# Side-chain changes in a minibinder against uracil-DNA glycosylase

A surface that mixes greasy side chains with exposed backbone and charged groups poses a double problem: a binder must cover the nonpolar patches while supplying hydrogen bonds to the polar atoms it buries. Such a site was presented here by a Pseudomonadota uracil-DNA glycosylase, an enzyme that removes uracil from DNA.

Target sequence: MHNFKFPNSWLKALEPSFDRAKLKELGKKIDQLVQQDVIIFPPLKKVFYALELVDFLDVKVLILGQDPYHQSGQANGLAFSVDSGSAVPPSLKNIYIELESDLGFRVPSHGDLTSWSKQGVLLLNSVLTVEEGSANAHKNLGWSIVTDAIISSLSKKGGIVKKYLHRA

Starting binder, 75 residues: QESKYKIVPLSSKTKKGEKAEYVALLVQEPDEGDPDKYEINPYIYDKEEFLEKYPEEREEVEEMFEELEKELEEQ

A model of the two together, with the target as the first chain:
């Protein structure tokens, strides 16, 4: 929890409506789970990685996922993305197969979507943590208060396209 | 190796009735670290910026946005 840092450019964008007390409350809940030996993904330093890669004013496209990948070595802080050394997970592989079927692309050999963030794509899950092996385990932990504020602030800024993608 | 690409329209309505209209050019490129592997990289343009750069695509792109607008109205 101590290094659970929300990027400053986003804090400014959210600030009259953003409930920092809720973020502290989430951190305490997560610390409790870790003290109970619950394994949580992504690594806590990566929970806000999507926001670190794209500043609020630079967002053009929001791609919204459900929650992080729940197997070790998968979740890296970007929705749908894995580091280039990891196998492409089924949900991203299905997206790639649809691109091949509909658009004629070859299926990519890796799932690192960091280059998309450089183009103003915010790859955000609506729930930012998950327990090992337990999809949607943190659905009701309270992340929606934080992520809804992000989405609402982007909608008020304007100039964004939202895409909701389902995980397989 | 030949790069493949695809034009994808992106649109949404705004609260003030303005539309956010982008064209994503999805390009299949060799991976910079491994020439035997591929990645898909988006290049996102404002719609009018894209059409200024690629005027030959205007008819296809406008048709894509017309179809997309119909889909958004049905939601």
């Amino acid at each position: 929890m101590h290094n659970f840092k929300f990027p400053n450019s986003w804090l400014k964008a959210l600030e009259p409506s953003f409930d920092r007390a809720k973020l502290k409350e989430l951190g305490k809940k997560i610390d409790q789970l870790v003290q109970q030996d619950v394994i949580i993904f992504p690594p806590l330093k990566k929970v806000f990685y999507a926001l670190e890669l794209v500043d609020f004013l630079d967002v053009k496209v929001l791609i919204l996922g459900q929650d992080p990948y729940h197997q070790s070595g998968q979740a890296n802080g970007l929705a749908f993305s894995v580091d280039s050394g990891s196998a492409v997970p089924p949900s991203l592989k299905n997206i790639y197969i649809e691109l091949e079927s509909d658009l004629g692309f070859r299926v990519p050999s890796h799932g690192d979507l960091t280059s998309w963030s450089k183009q103003g794509v915010l790859l955000l899950n609506s729930v930012l943590t998950v327990e090992e092996g337990s999809a949607n385990a943190h659905k009701n932990l309270g992340w929606s208060i934080v992520t809804d504020a992000i989405i609402s602030s982007l909608s008020k800024k304007g100039g964004i396209v939202k895409k909701y993608l389902h995980r397989a | 190796q030949e790069s493949k690409y695809k034009i994808v329209p992106l649109s949404s309505k705004t609260k003030k009735g303005e539309k956010a209209e982008y064209v994503a050019l999805l390009v299949q490129e060799p991976d910079e670290g491994d020439p035997d592997k591929y990645e898909i990289n988006p290049y996102i343009y404002d719609k009018e910026e894209f059409l200024e750069k690629y005027p030959e695509e205007r008819e296809e792109v406008e048709e894509m946005f017309e179809e997309l607008e119909k889909e958004l109205e049905e939601q």

The binder met the target through three strands and nearby loops. All structures and binding outcomes below were computed, not measured. Each variant was compared with the working design, the best one up to that point.

## 1. L10F and A20L

Binder L10 packed on target V161, and binder A20 on target G159 and I160. With both enlarged, the variant was less likely to bind, by the model. It had no reliable pose, so crowding at either position was only a possibility.

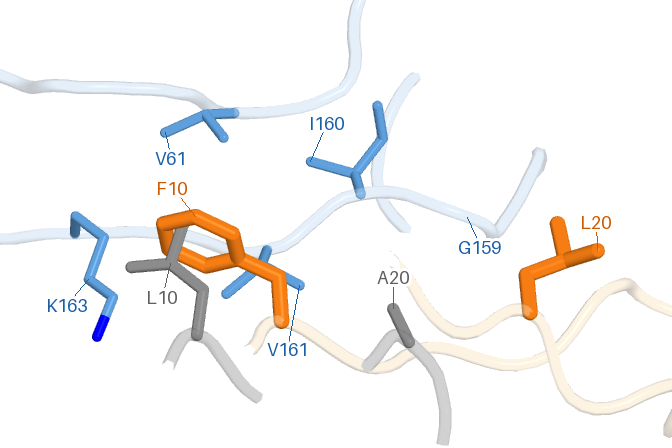
L10F and A20L near target G159, I160 and V161, with old side chains gray, new ones orange and target residues blue. These views use one predicted model apiece and draw its polar contacts as dashes; some don't hold up in repeat predictions, and the text doesn't count them.

## 2. K37R and P42K

Binder K37 lay against target S109, and binder P42 against target W116. Mutating both was predicted to destabilize the complex severely, and the binder could not be placed with confidence. Arginine preserved the charge at 37, so replacing a compact ring with charged lysine beside tryptophan seemed the likelier cause.

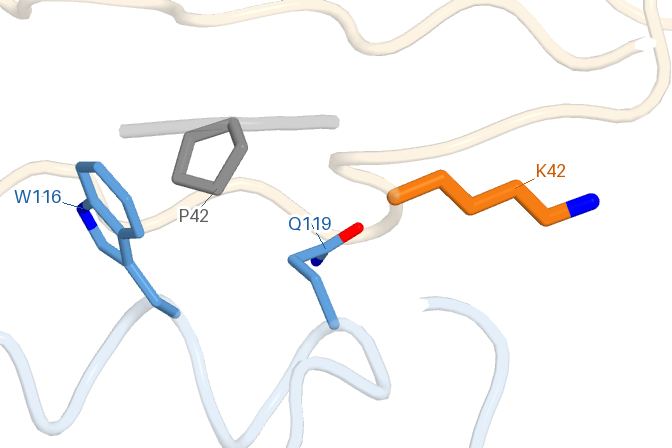
P42K near target W116 and Q119, with the variant laid onto the earlier design's pose.

## 3. I44V

In the third strand, binder I44 packed on target Q119 and hydrogen-bonded through its backbone to target K60 and Q119. Shortening it to valine made binding less likely, by the model. The pose became uncertain; valine suits strands, so lost nonpolar reach was a plausible explanation.

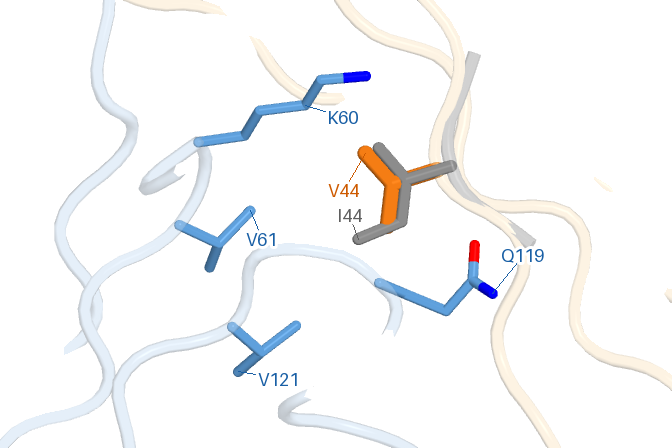
I44V near target K60, V61, Q119 and V121.

## 4. L10E and E39D

Binder L10 covered target V161, while binder E39 packed on and hydrogen-bonded to target H110. The pair of mutations was predicted to destabilize the complex. No trustworthy arrangement emerged to show whether the charge beside valine or the shortened acid was responsible.

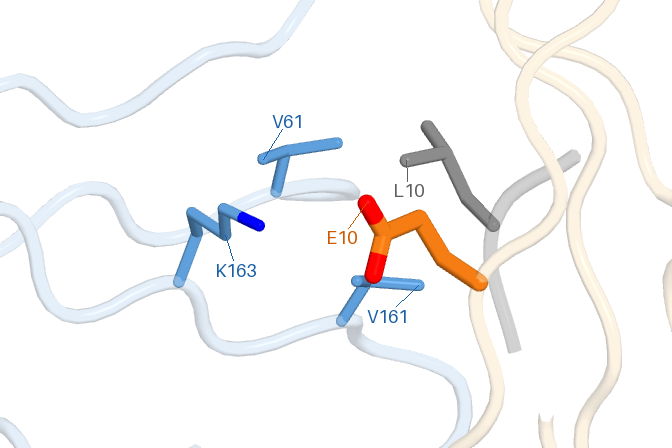
L10E near target V61, V161 and K163.

## 5. K6N and Y22F

Binder K6 rested on target L103. Binder Y22 packed on target K60, G159 and V161 and hydrogen-bonded to the G159 backbone. By the model, the variant was far less likely to bind, and its placement was unresolved. Phenylalanine lacks the hydroxyl for that bond and asparagine lacks lysine's long hydrocarbon stem; either loss could have mattered.

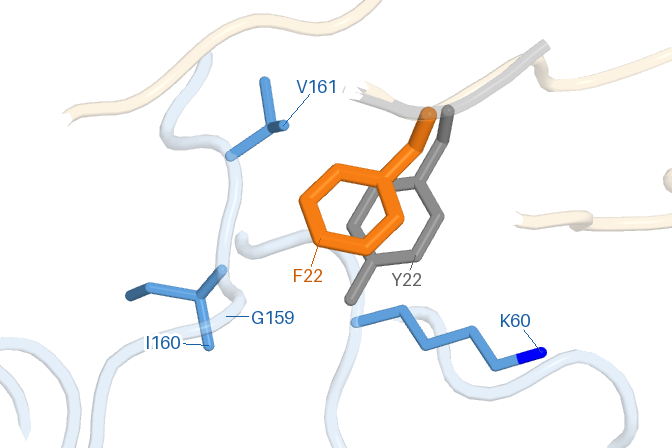
Y22F near target K60, G159 and V161, with the variant laid onto the earlier design's pose.

## 6. L10K and P42L

These mutations replaced the binder residues touching target V161 and W116, respectively. Strong destabilization of the complex was predicted, with no dependable pose. Lysine brought charge to a nonpolar contact and leucine removed proline's backbone constraint, but their effects could not be separated.

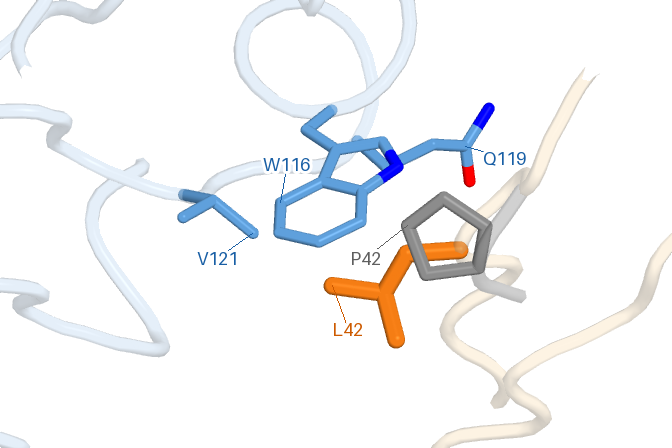
P42L near target W116, Q119 and V121.

## 7. L10Y and S12M

Binder L10 sat on target V161, and nearby binder S12 hydrogen-bonded to the backbone of target I160. Binding became much less likely, by the model. The geometry was left in doubt, although added bulk and the loss of serine's hydroxyl were both reasonable suspects.

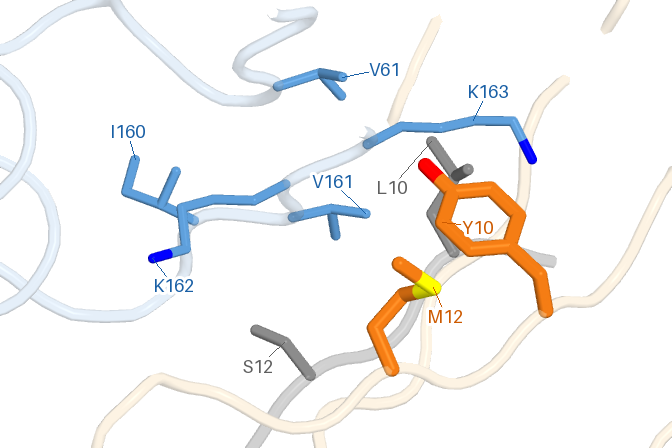
L10Y and S12M near target I160, V161 and K163.

## 8. E39S and N41T

In the third strand, binder E39 hydrogen-bonded to target H110, and binder N41 to target S115. Together the mutations were predicted to stabilize the complex greatly, and the variant became the working design.

S39 and T41 kept those hydrogen bonds. Binder Y43 gained packing on target Q119, while binder I44 lost its hold on Q119 and binder K37 its packing on target S109. Short hydroxyl side chains may have bonded with less flexibility to sacrifice, and threonine favors strands, but neither mutation was tested alone.

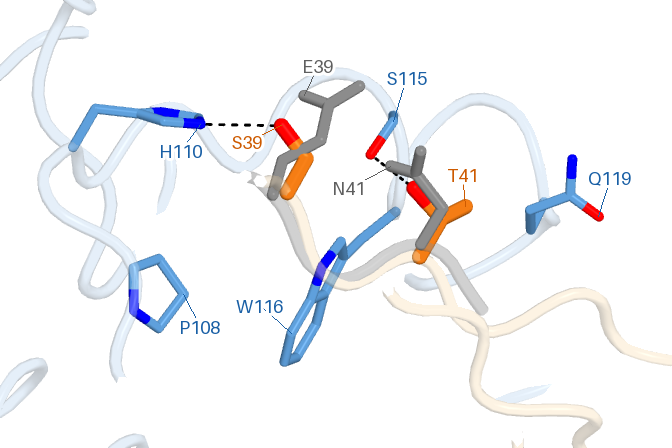
E39S and N41T near target H110, S115 and W116.

## 9. P42L and I44Q

Binder P42 packed on target W116; binder I44 now packed on target K60 and bonded to it through the backbone. This variant was far less likely to bind, by the model, and lacked a credible pose. Every replacement of P42 had accompanied a large predicted loss, suggesting that its ring mattered, though polar glutamine at 44 could also have contributed.

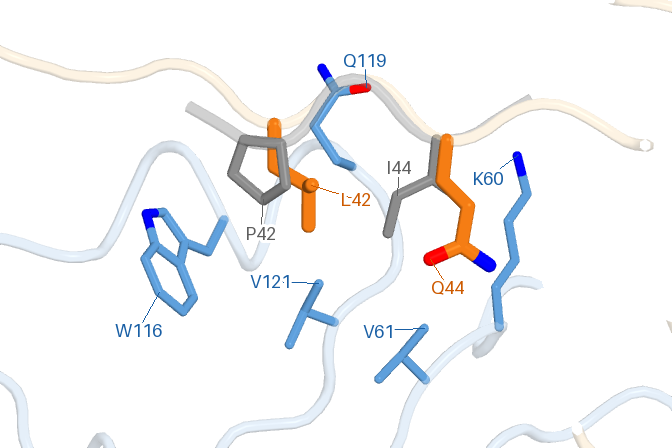
P42L and I44Q near target K60, W116 and Q119, with the variant laid onto the earlier design's pose.

## 10. A20S

The methyl group of binder A20, in a loop, touched target G159 and I160. Adding a hydroxyl was predicted to destabilize the complex. S20 packed on G159 and hydrogen-bonded to its backbone but no longer touched I160, whose backbone regained a bond from binder S12. The new bonds apparently did not repay the lost nonpolar contact and the cost of stripping water from serine.

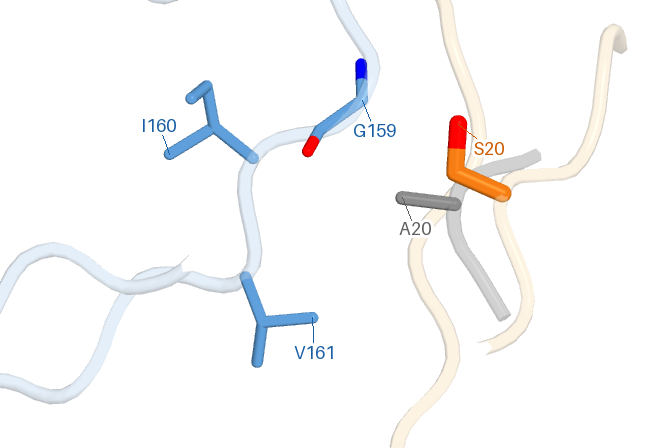
A20S near target G159, I160 and V161.

## 11. L10F

Binder L10, packed on target V161, was this time mutated alone. By the model, phenylalanine made the design much less likely to bind. F10 reached target V61 as well as V161, and binder S12 settled against target G159 and I160. However, binder A20 lost I160 and binder Y22 lost V161, suggesting that the ring displaced its neighbors.

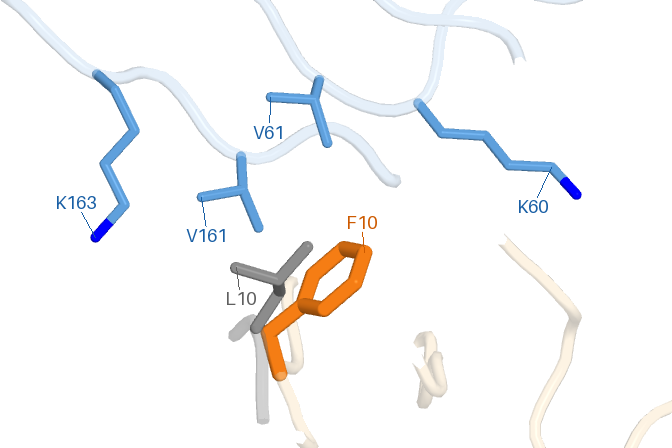
L10F near target V61 and V161.

## 12. K15E and K37D

Of these two binder loop lysines, K15 had no steady target contact and K37 only grazed target S84 and S109. Reversing both charges was predicted to stabilize the complex, and both mutations were carried forward.

D37 packed on S109 and hydrogen-bonded to its side chain and backbone, while binder T41 gained packing on target S115. E15 merely brushed target K162. The contacts pointed to aspartate as an acceptor for this loop, although the overall charge shift may also have helped.

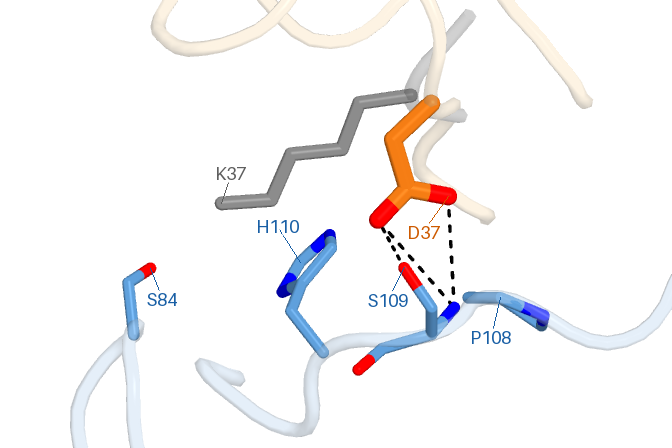
K37D near target P108, S109 and H110.

## 13. L26M

In the second strand, binder L26 packed on target F105. The methionine variant was more likely to bind, by the model, and became the working design. M26 touched both F105 and target L103, and binder V8 also reached L103, although binder K4 lost a hydrogen bond to the target G104 backbone. The longer, unbranched chain probably covered this nonpolar patch more fully.

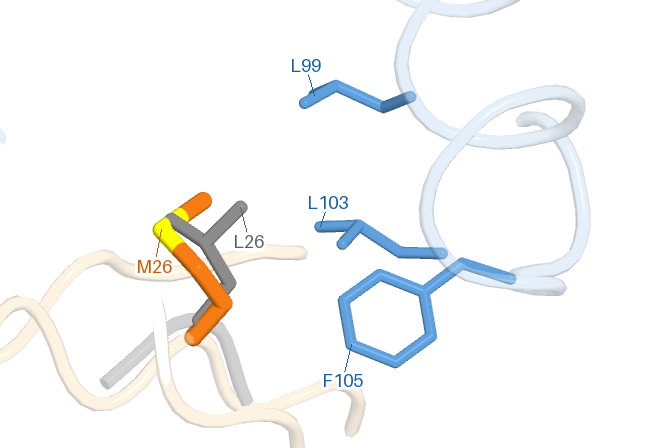
L26M near target L99, L103 and F105.

## 14. K4L and S11A

In the first strand, binder K4 packed on target F105, and binder S11 had only marginal contact with target V161. The mutations were predicted to destabilize the complex substantially. L4 still packed on F105, and A11 skimmed target I160. Binder A20 traded I160 for target G158, and binder Y22 lost V161. These small shifts did not clearly explain so large an effect.

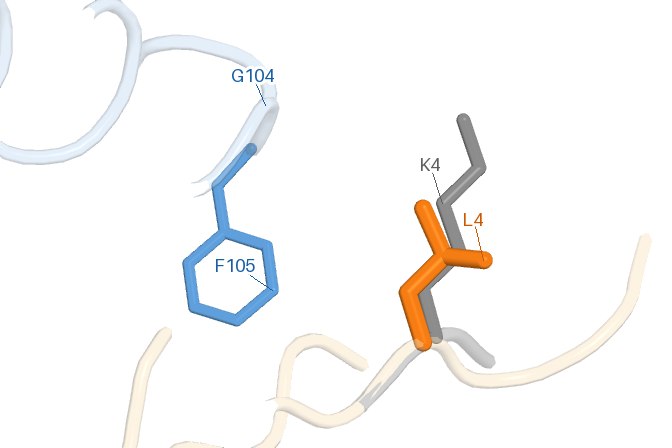
K4L near target G104 and F105.

## 15. S11A and Y22K

Binder S11 lay at the fringe of target V161; binder Y22 packed on target K60, G159 and V161 and bonded to the G159 backbone. The likelihood of binding was essentially unchanged, by the model, and the working design was retained.

K22 kept that bond and the packing on K60 and V161, its stem and amine apparently standing in for ring and hydroxyl. The A11 backbone bonded to target K163, while binder K4 and S12 bonded to the backbones of target G104 and K162, respectively. Tolerance of S11A here cast suspicion on K4L in variant 14, without proving it responsible.

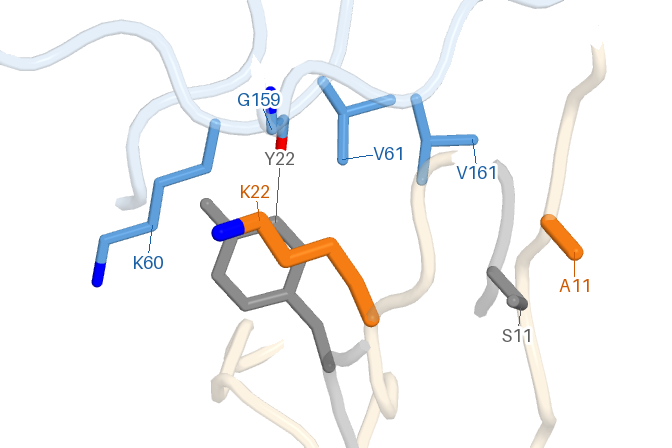
S11A and Y22K near target K60, G159 and V161.

## The final design and what the target wants

The best design, variant 13, carried K15E, L26M, K37D, E39S and N41T. It had a confidently modelled interface and was far more likely to bind than the starting design, by the model.

Final binder: QESKYKIVPLSSKTEKGEKAEYVALMVQEPDEGDPDDYSITPYIYDKEEFLEKYPEEREEVEEMFEELEKELEEQ

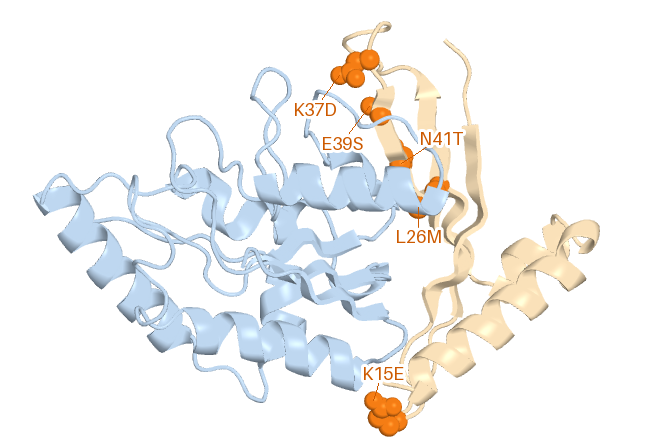
The whole final complex, with the target pale blue, the binder pale orange and side chains that differ from the start as orange spheres.

The predictions favored nonpolar cover for target L99, L103 and F105, supplied by binder M26, V8, I40 and the stems of K4 and K6. Along target S109, H110 and S115, they favored short hydrogen-bonding side chains: binder D37, S39 and T41, each introduced as part of a pair. They also supported keeping binder P42 against target W116 and a full-sized isoleucine at binder 44 beside target K60 and V61.

Around target G159 to V161, the predictions favored a close fit: leucine at binder 10, alanine at 20, and a long side chain at 22 able to both pack and donate a hydrogen bond. They argued most directly against phenylalanine at 10, serine at 20 and valine at 44. From paired mutations only, they also discouraged charge at 10, leucine at 4, methionine at 12 and replacing the proline at 42.